# Fitting a minibinder to a RES domain protein

A surface that mixes oily side chains with arginines poses an awkward chemical problem. A binder gains by shielding the oily groups from water, but any charge it buries along the way needs a partner. The site considered here, on a RES domain-containing protein from an Actinomycetes bacterium, is such a surface.

Target sequence: MITVEIGGTYSRVADPDWDDPLDTDFSVATGGRWNAPGTFPVLYLNETLGAARANVFMRLAEQRRLGITLDMLDPLGLPVLVDVIVSPGTAVDLTSDDGLAAVGLLISYPLDTAGERVDHARCRPVGVAAHEAQHQGIRARCAAPGAARIDIELAWFRDKGGSAELTGKPRSFRDWF

Starting minibinder, 75 residues: MKEKLEEGIEMVKEYARENGKEEDEAFQDLLELLEEALGMSPEDVKKELEEAIDETKNVDVEHLLLRIYFSLFFN

Co-folded model of the target and the binder:
Amino acid sequence: MITVEIGGTYSRVADPDWDDPLDTDFSVATGGRWNAPGTFPVLYLNETLGAARANVFMRLAEQRRLGITLDMLDPLGLPVLVDVIVSPGTAVDLTSDDGLAAVGLLISYPLDTAGERVDHARCRPVGVAAHEAQHQGIRARCAAPGAARIDIELAWFRDKGGSAELTGKPRSFRDWF
Amino acid sequence: MKEKLEEGIEMVKEYARENGKEEDEAFQDLLELLEEALGMSPEDVKKELEEAIDETKNVDVEHLLLRIYFSLFFN
């Protein structure tokens, strides 16, 4: 695995009524791209604003598929963006061709050879390997629809000894999206 | 409203340029809609954007429409 240094300020998309935006109970319970349900705690963070936007776009598209139209949305319930300071550490690099190849992912990641988004099932073994190797996380190209190649996310492993702390005030949806 | 629509138009143009979509029909149609919206009432703009969001099959156009829609109507 090829690694990079991480640390400094990241962002997290949160609901405005959450008591603790840094809580990982939901990500452990449901899993994500890099962790299977019930395995290890991951805090999913955005390095770029574009990554945060793409992830909210994906949430809104899912809501619309479930029949929740745009005029049904409560403006005060739309997601806020919070800033998170992460302690220095190492992460597996999945933003470069070499880093992707080193874990057996395609250099077209997040797309497969058919042009489709790579499934979570293909990614989770990489997350396990990174976690077993005692890295602080995975720094990867954002896989959400609408993300640009320069959009980057950090899957941060909460149980690997680092710290993550909220800083500043949440930005309202109108101001960041 | 007019200023926000103009910002949206510039955002779409910049996105299209950066991604090689300047000649893409879906992006041209999006820009035409937004230019027409400059002359519409807020109620008509809202309705036209909601329809475009629901009708488009282009993921990037849908994303850009949503950003513009929320900048205009979710104060």

A script chose the replacements, making each variant from the best design so far, the current lead. All structures and binding changes were computed from predicted interfaces, not measured.

## 1. F74L

Binder F74 sat in the C-terminal loop. Its partners were unknown, because the starting design could not be placed reliably on the target. The F74L variant was predicted to bind far more tightly and became the current lead.

L74 nestled against target P75, L78, F173 and R174, with a backbone hydrogen bond to R174. Leucine probably fitted this hollow better than a rigid aromatic ring did.

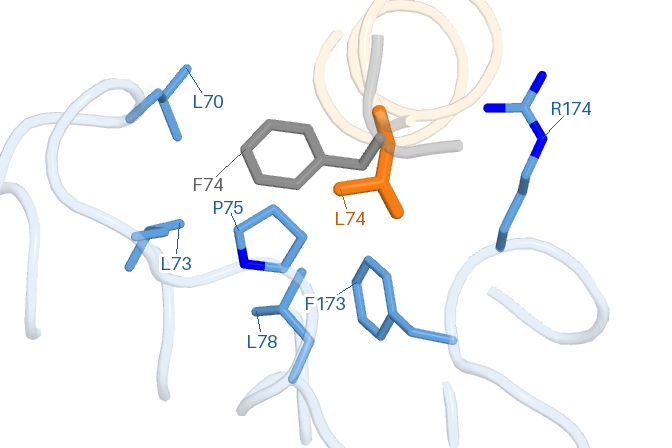
F74L near target P75, L78, F173 and R174, with the old side chain gray, the new one orange and target residues blue. Each close-up shows one of several predicted models, with close polar atoms joined by dashes; the text counts only contacts that most of the models share.

## 2. E62K and L74M

Binder E62, in helix 4, touched target F57 and formed a salt bridge with target R64, while L74 occupied its hollow. The binder with E62K and L74M was expected to bind far less avidly than the current lead.

No dependable binding arrangement emerged. Charge reversal beside an arginine may have hurt, as may methionine's flexibility.

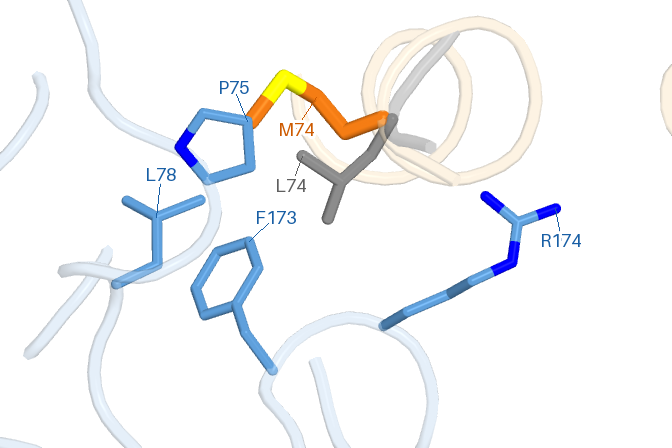
L74M laid onto the earlier pose, beside target P75, L78, F173 and R174.

## 3. I53L and L66E

Binder I53, in helix 3, rested against target R64, and L66, in helix 4, against target F57 and L70. On this prediction, I53L with L66E would make binding weaker.

L53 added a backbone hydrogen bond to target R64, and binder Y15 gained a bond to the backbone of target G146. E66 kept target F57 and paired with R64, but lost L70. The new polar links perhaps failed to repay placing a charge on oily surface.

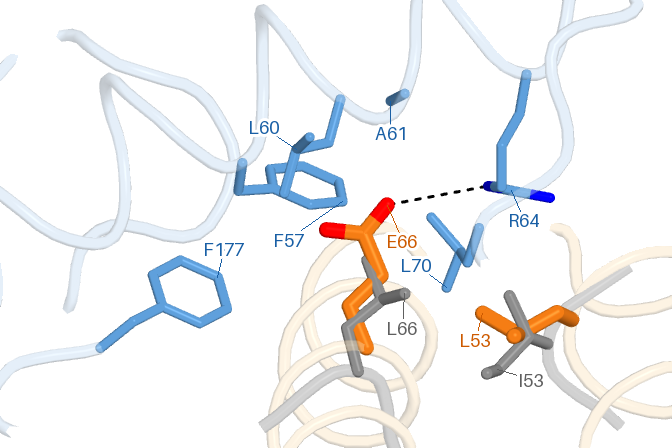
I53L and L66E near target F57, R64 and L70.

## 4. E62W and R67E

Binder E62 paired with target R64. R67, also in helix 4, lay against target R53 and F177 and hydrogen-bonded to the latter's backbone. When E62W and R67E were introduced, modelled binding was greatly weakened.

The variant could not be positioned with confidence. Both replacements removed side chains that had made polar links, a plausible cause.

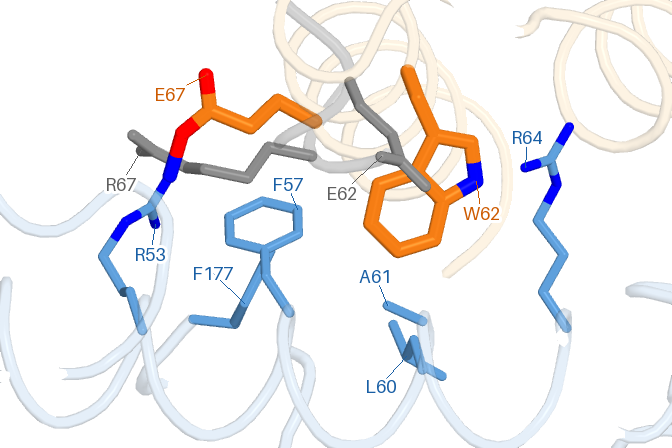
E62W and R67E near target R53, F57, R64 and F177.

## 5. P42E

Binder P42, in helix 3, had no consistent target partner. The P42E variant was predicted to bind about as well as the current lead and was not kept.

E42 also stayed clear of the target, which probably explained the indifference, although binder F70 lost touch with target L70.

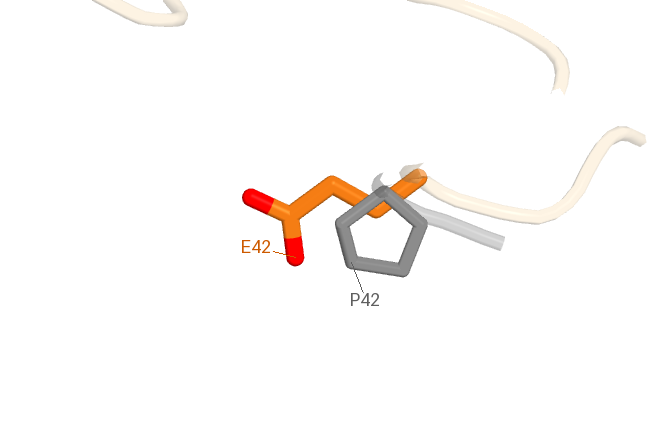
P42E, with no target residue close enough to draw.

## 6. H63F and L66F

In binder helix 4, H63 touched target R53 and F57 and hydrogen-bonded to the G146 backbone, while L66 met target F57 and L70. The binder with H63F and L66F was expected to bind more avidly and became the current lead.

F63 kept the same neighbors without the hydrogen bond. F66 spread across target F57, L60, A61, R64, L70 and F177. Elsewhere, binder Y15 bonded to the backbone of target G146, and binder N19 reached target A148. Broader nonpolar burial likely helped, though this variant could not apportion the credit.

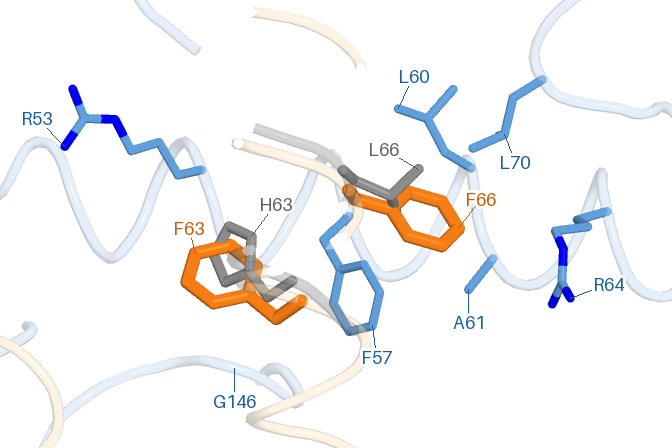
H63F and L66F among target R53, F57, L60, R64, L70 and G146.

## 7. I53W and F70M

Binder I53 touched target R64, and F70, in helix 4, sat among target L60, L70, L73, F173 and F177. On this prediction, I53W with F70M would make binding much weaker.

No reliable complex remained to inspect. Tryptophan may have been too bulky, or methionine a poor substitute for the ring.

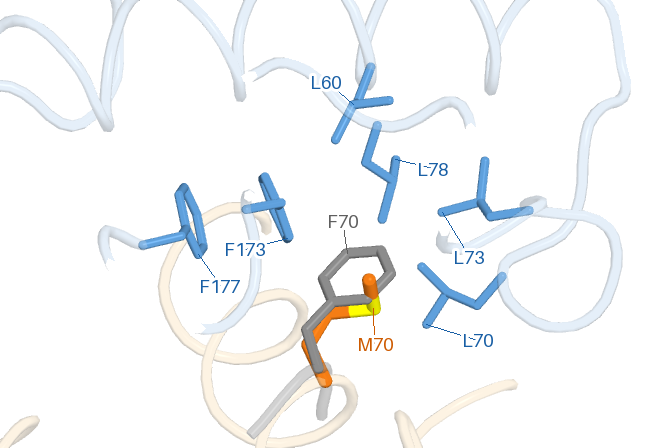
F70M near target L60, L70, L73, F173 and F177.

## 8. K47E and S71K

Neither binder K47, in helix 3, nor S71, in helix 4, made lasting contact with the target. When K47E and S71K were introduced, computed binding improved, and this variant became the current lead.

The new residues found no steady partners either, and binder N75 lost a backbone hydrogen bond to target R174. The contacts did not explain the gain.

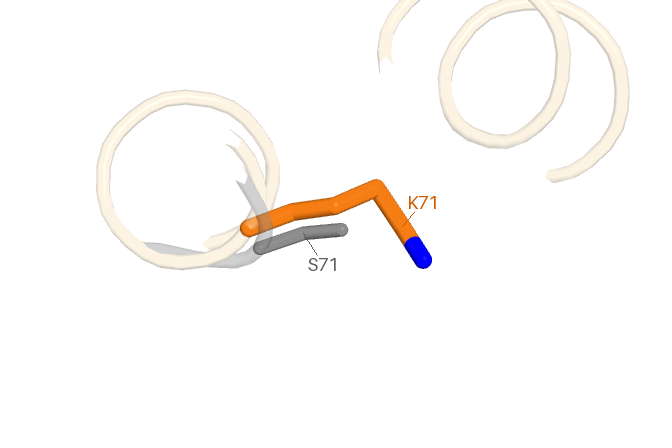
S71K, with no target residue near enough to show.

## 9. D29N

Binder D29, in helix 2, did not regularly touch the target. The D29N variant was predicted to bind about as well as the current lead, which stayed in place.

N29 was equally uninvolved, suggesting that this charge mattered little.

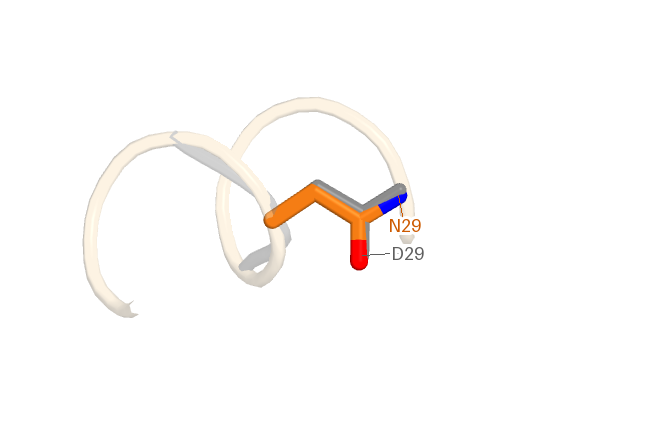
D29N, with no target residue within drawing range.

## 10. Y69L and F70I

Binder Y69, in helix 4, leaned on target L70, while F70 filled the target's leucine and phenylalanine pocket. The binder with Y69L and F70I was expected to bind less avidly than the current lead.

L69 kept its partner, but I70 no longer reached target L60 or L73. Target L70 also traded contact with binder F66 for binder L74. The smaller side chains probably covered this region less completely.

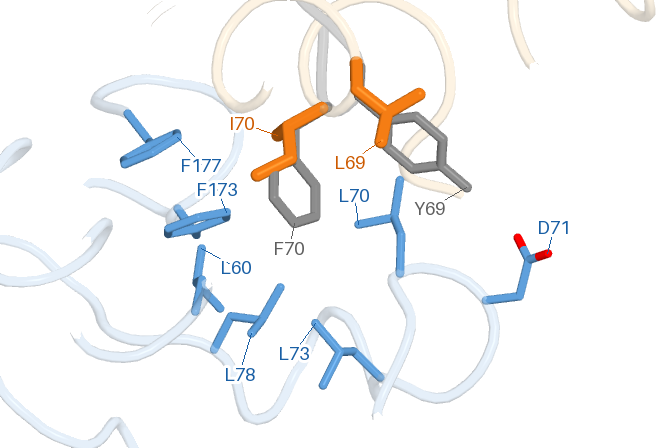
Y69L and F70I near target L60, L70, L73, F173 and F177.

## 11. E62P

In the current lead, binder E62 touched target F57 without its earlier salt bridge. On this prediction, E62P would make binding much weaker.

P62 still met target F57, but binder V59 lost that contact. Proline lacks the backbone hydrogen used in helical bonding and restricts the chain, so it may have distorted helix 4.

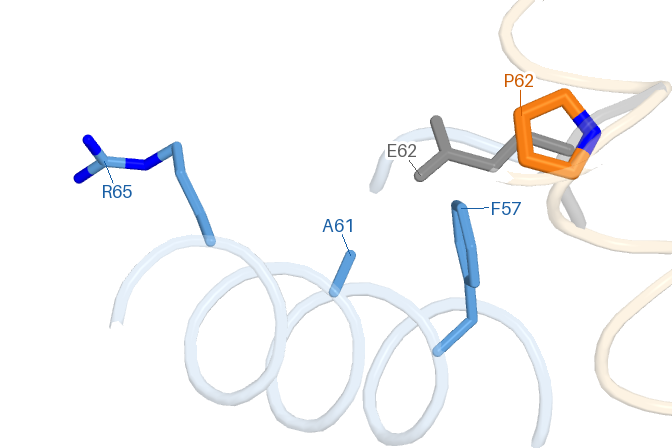
E62P beside target F57, A61 and R65.

## 12. E62K and Y69F

Binder E62 and Y69 rested on target F57 and L70, respectively. When E62K and Y69F were introduced, predicted binding was sharply weakened.

Both contacts survived. Binder F69 and K46 reached target D71, and binder N75 regained its bond to target R174, while binder I53 lost target R64. Lysine may have been repelled by nearby target arginines, although losing the tyrosine hydroxyl could also have mattered.

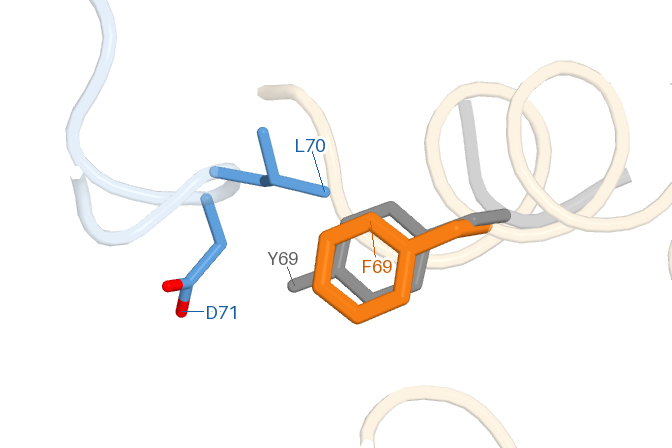
Y69F beside target L70 and D71.

## 13. I53N and L74R

Binder I53 touched target R64, and L74 lay among target P75, L78, F173 and R174. The variant with I53N and L74R was predicted to bind less tightly than the current lead.

N53 kept its partner. R74 left the hollow, touching target D71 and hydrogen-bonding to the target backbone at L70, D71 and L73. Binder Y69 also bonded to target D71. These bonds, which compete with water, apparently could not replace nonpolar burial.

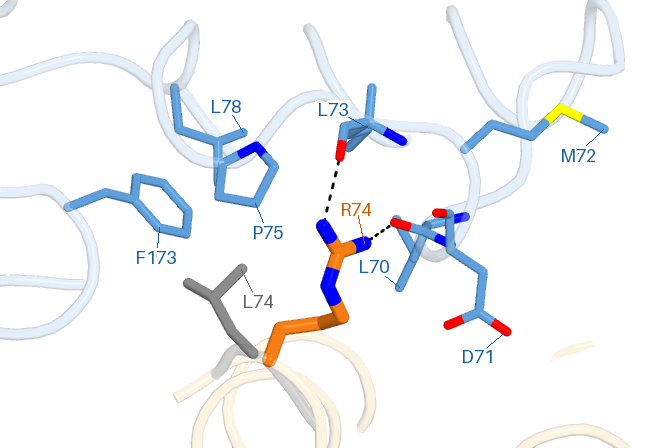
L74R near target L70, D71, L73, P75 and L78.

## 14. R67Q

Binder R67 lay against target R53, despite their like charges, and both touched target F177 and bonded to its backbone. The binder with R67Q was expected to bind far less avidly.

Q67 still touched target F177 but lost the hydrogen bond and the R53 contact, while binder F63 picked up target A54. Arginine's reach and hydrogen bonding seemed to outweigh any repulsion.

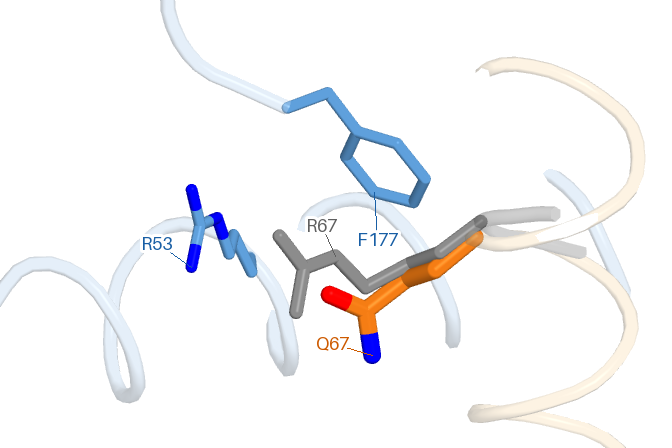
R67Q beside target R53 and F177.

## 15. D54E and F70I

Binder D54, in helix 3, formed a salt bridge with target R64, and F70 occupied its pocket. On this prediction, D54E with F70I would make binding much weaker.

E54 only grazed target R64, which now paired with binder E62. I70 retained just target F173 and F177. Binder F66 exchanged target A61 and R64 for F177, binder F63 gained target A54, and binder L74 loosened against target R174. Together, a longer acid and a smaller pocket residue may have shifted how the helices sat.

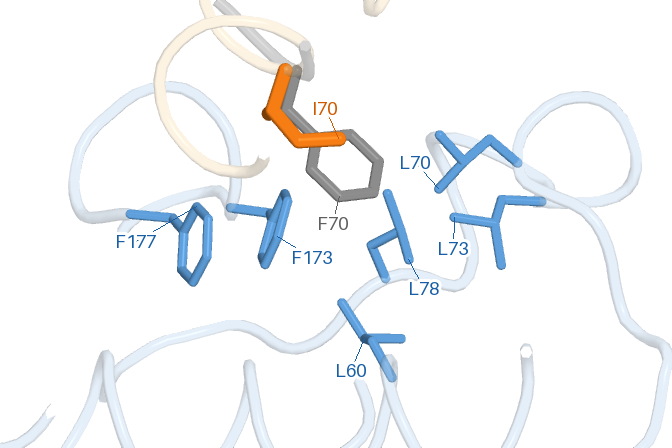
F70I among target L60, L70, L73, F173 and F177.

## 16. E62V and F70M

Binder E62 met target F57, and F70 spanned the pocket that included target L60 and L73. When E62V and F70M were introduced, modelled binding was weakened.

V62 kept its contact. M70 held target L70, F173 and F177 but, like isoleucine, missed L60 and L73. Incomplete filling was a likely contributor, though valine's modest helix preference offered another explanation.

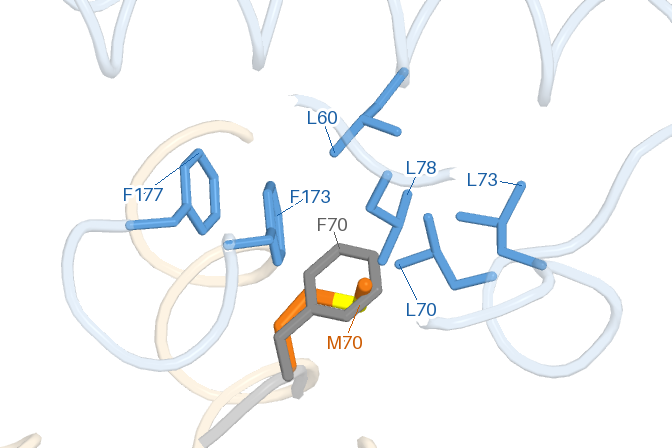
F70M among target L60, L70, L73, F173 and F177.

## 17. E62V and F63H

Binder E62 touched target F57, while F63 covered target R53, F57 and G146. The variant with E62V and F63H was predicted to bind far less tightly than the current lead.

Those contacts persisted, and H63 added target A54 and a hydrogen bond to the G146 backbone. However, binder Y15 and N19 lost their links to target G146 and A148. Histidine may have competed with Y15 for the target loop, but the effect of valine could not be separated out.

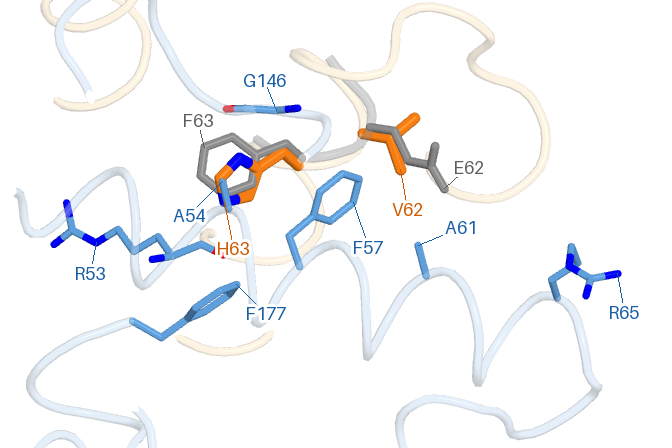
E62V and F63H near target R53, A54, F57 and G146.

## What the target wants from a binder

The best design was variant 8, carrying K47E, H63F, L66F, S71K and F74L. It had a confidently modelled interface and was predicted to bind far more tightly than the start.

Final sequence: MKEKLEEGIEMVKEYARENGKEEDEAFQDLLELLEEALGMSPEDVKEELEEAIDETKNVDVEFLLFRIYFKLFLN

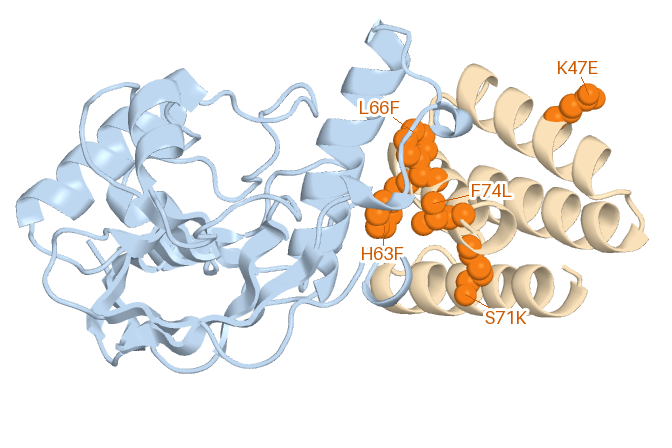
The final complex, with the target pale blue, the binder pale orange and side chains changed from the start as orange spheres.

The predictions favored a hydrophobic face on binder helix 4, with phenylalanines at 63 and 66 around target F57 and another at 70 reaching target L60, L73 and F173. These preferences all came from paired replacements. Single replacements supported leucine at binder position 74, for the hollow by target P75 and L78, and arginine at 67, for the backbone of target F177.

Around that core, the favored design paired binder D54 with target R64, binder K46 with target D71, and binder Y15 with the backbone of target G146. It also kept glutamate at 62, where every variant with a replacement fared worse, although only proline was tested alone.

The predictions argued against proline at binder position 62 and, less directly, against smaller side chains at 70 or charges at 66 and 74. Extra hydrogen bonds did not appear to compensate for uncovering the target's oily surface.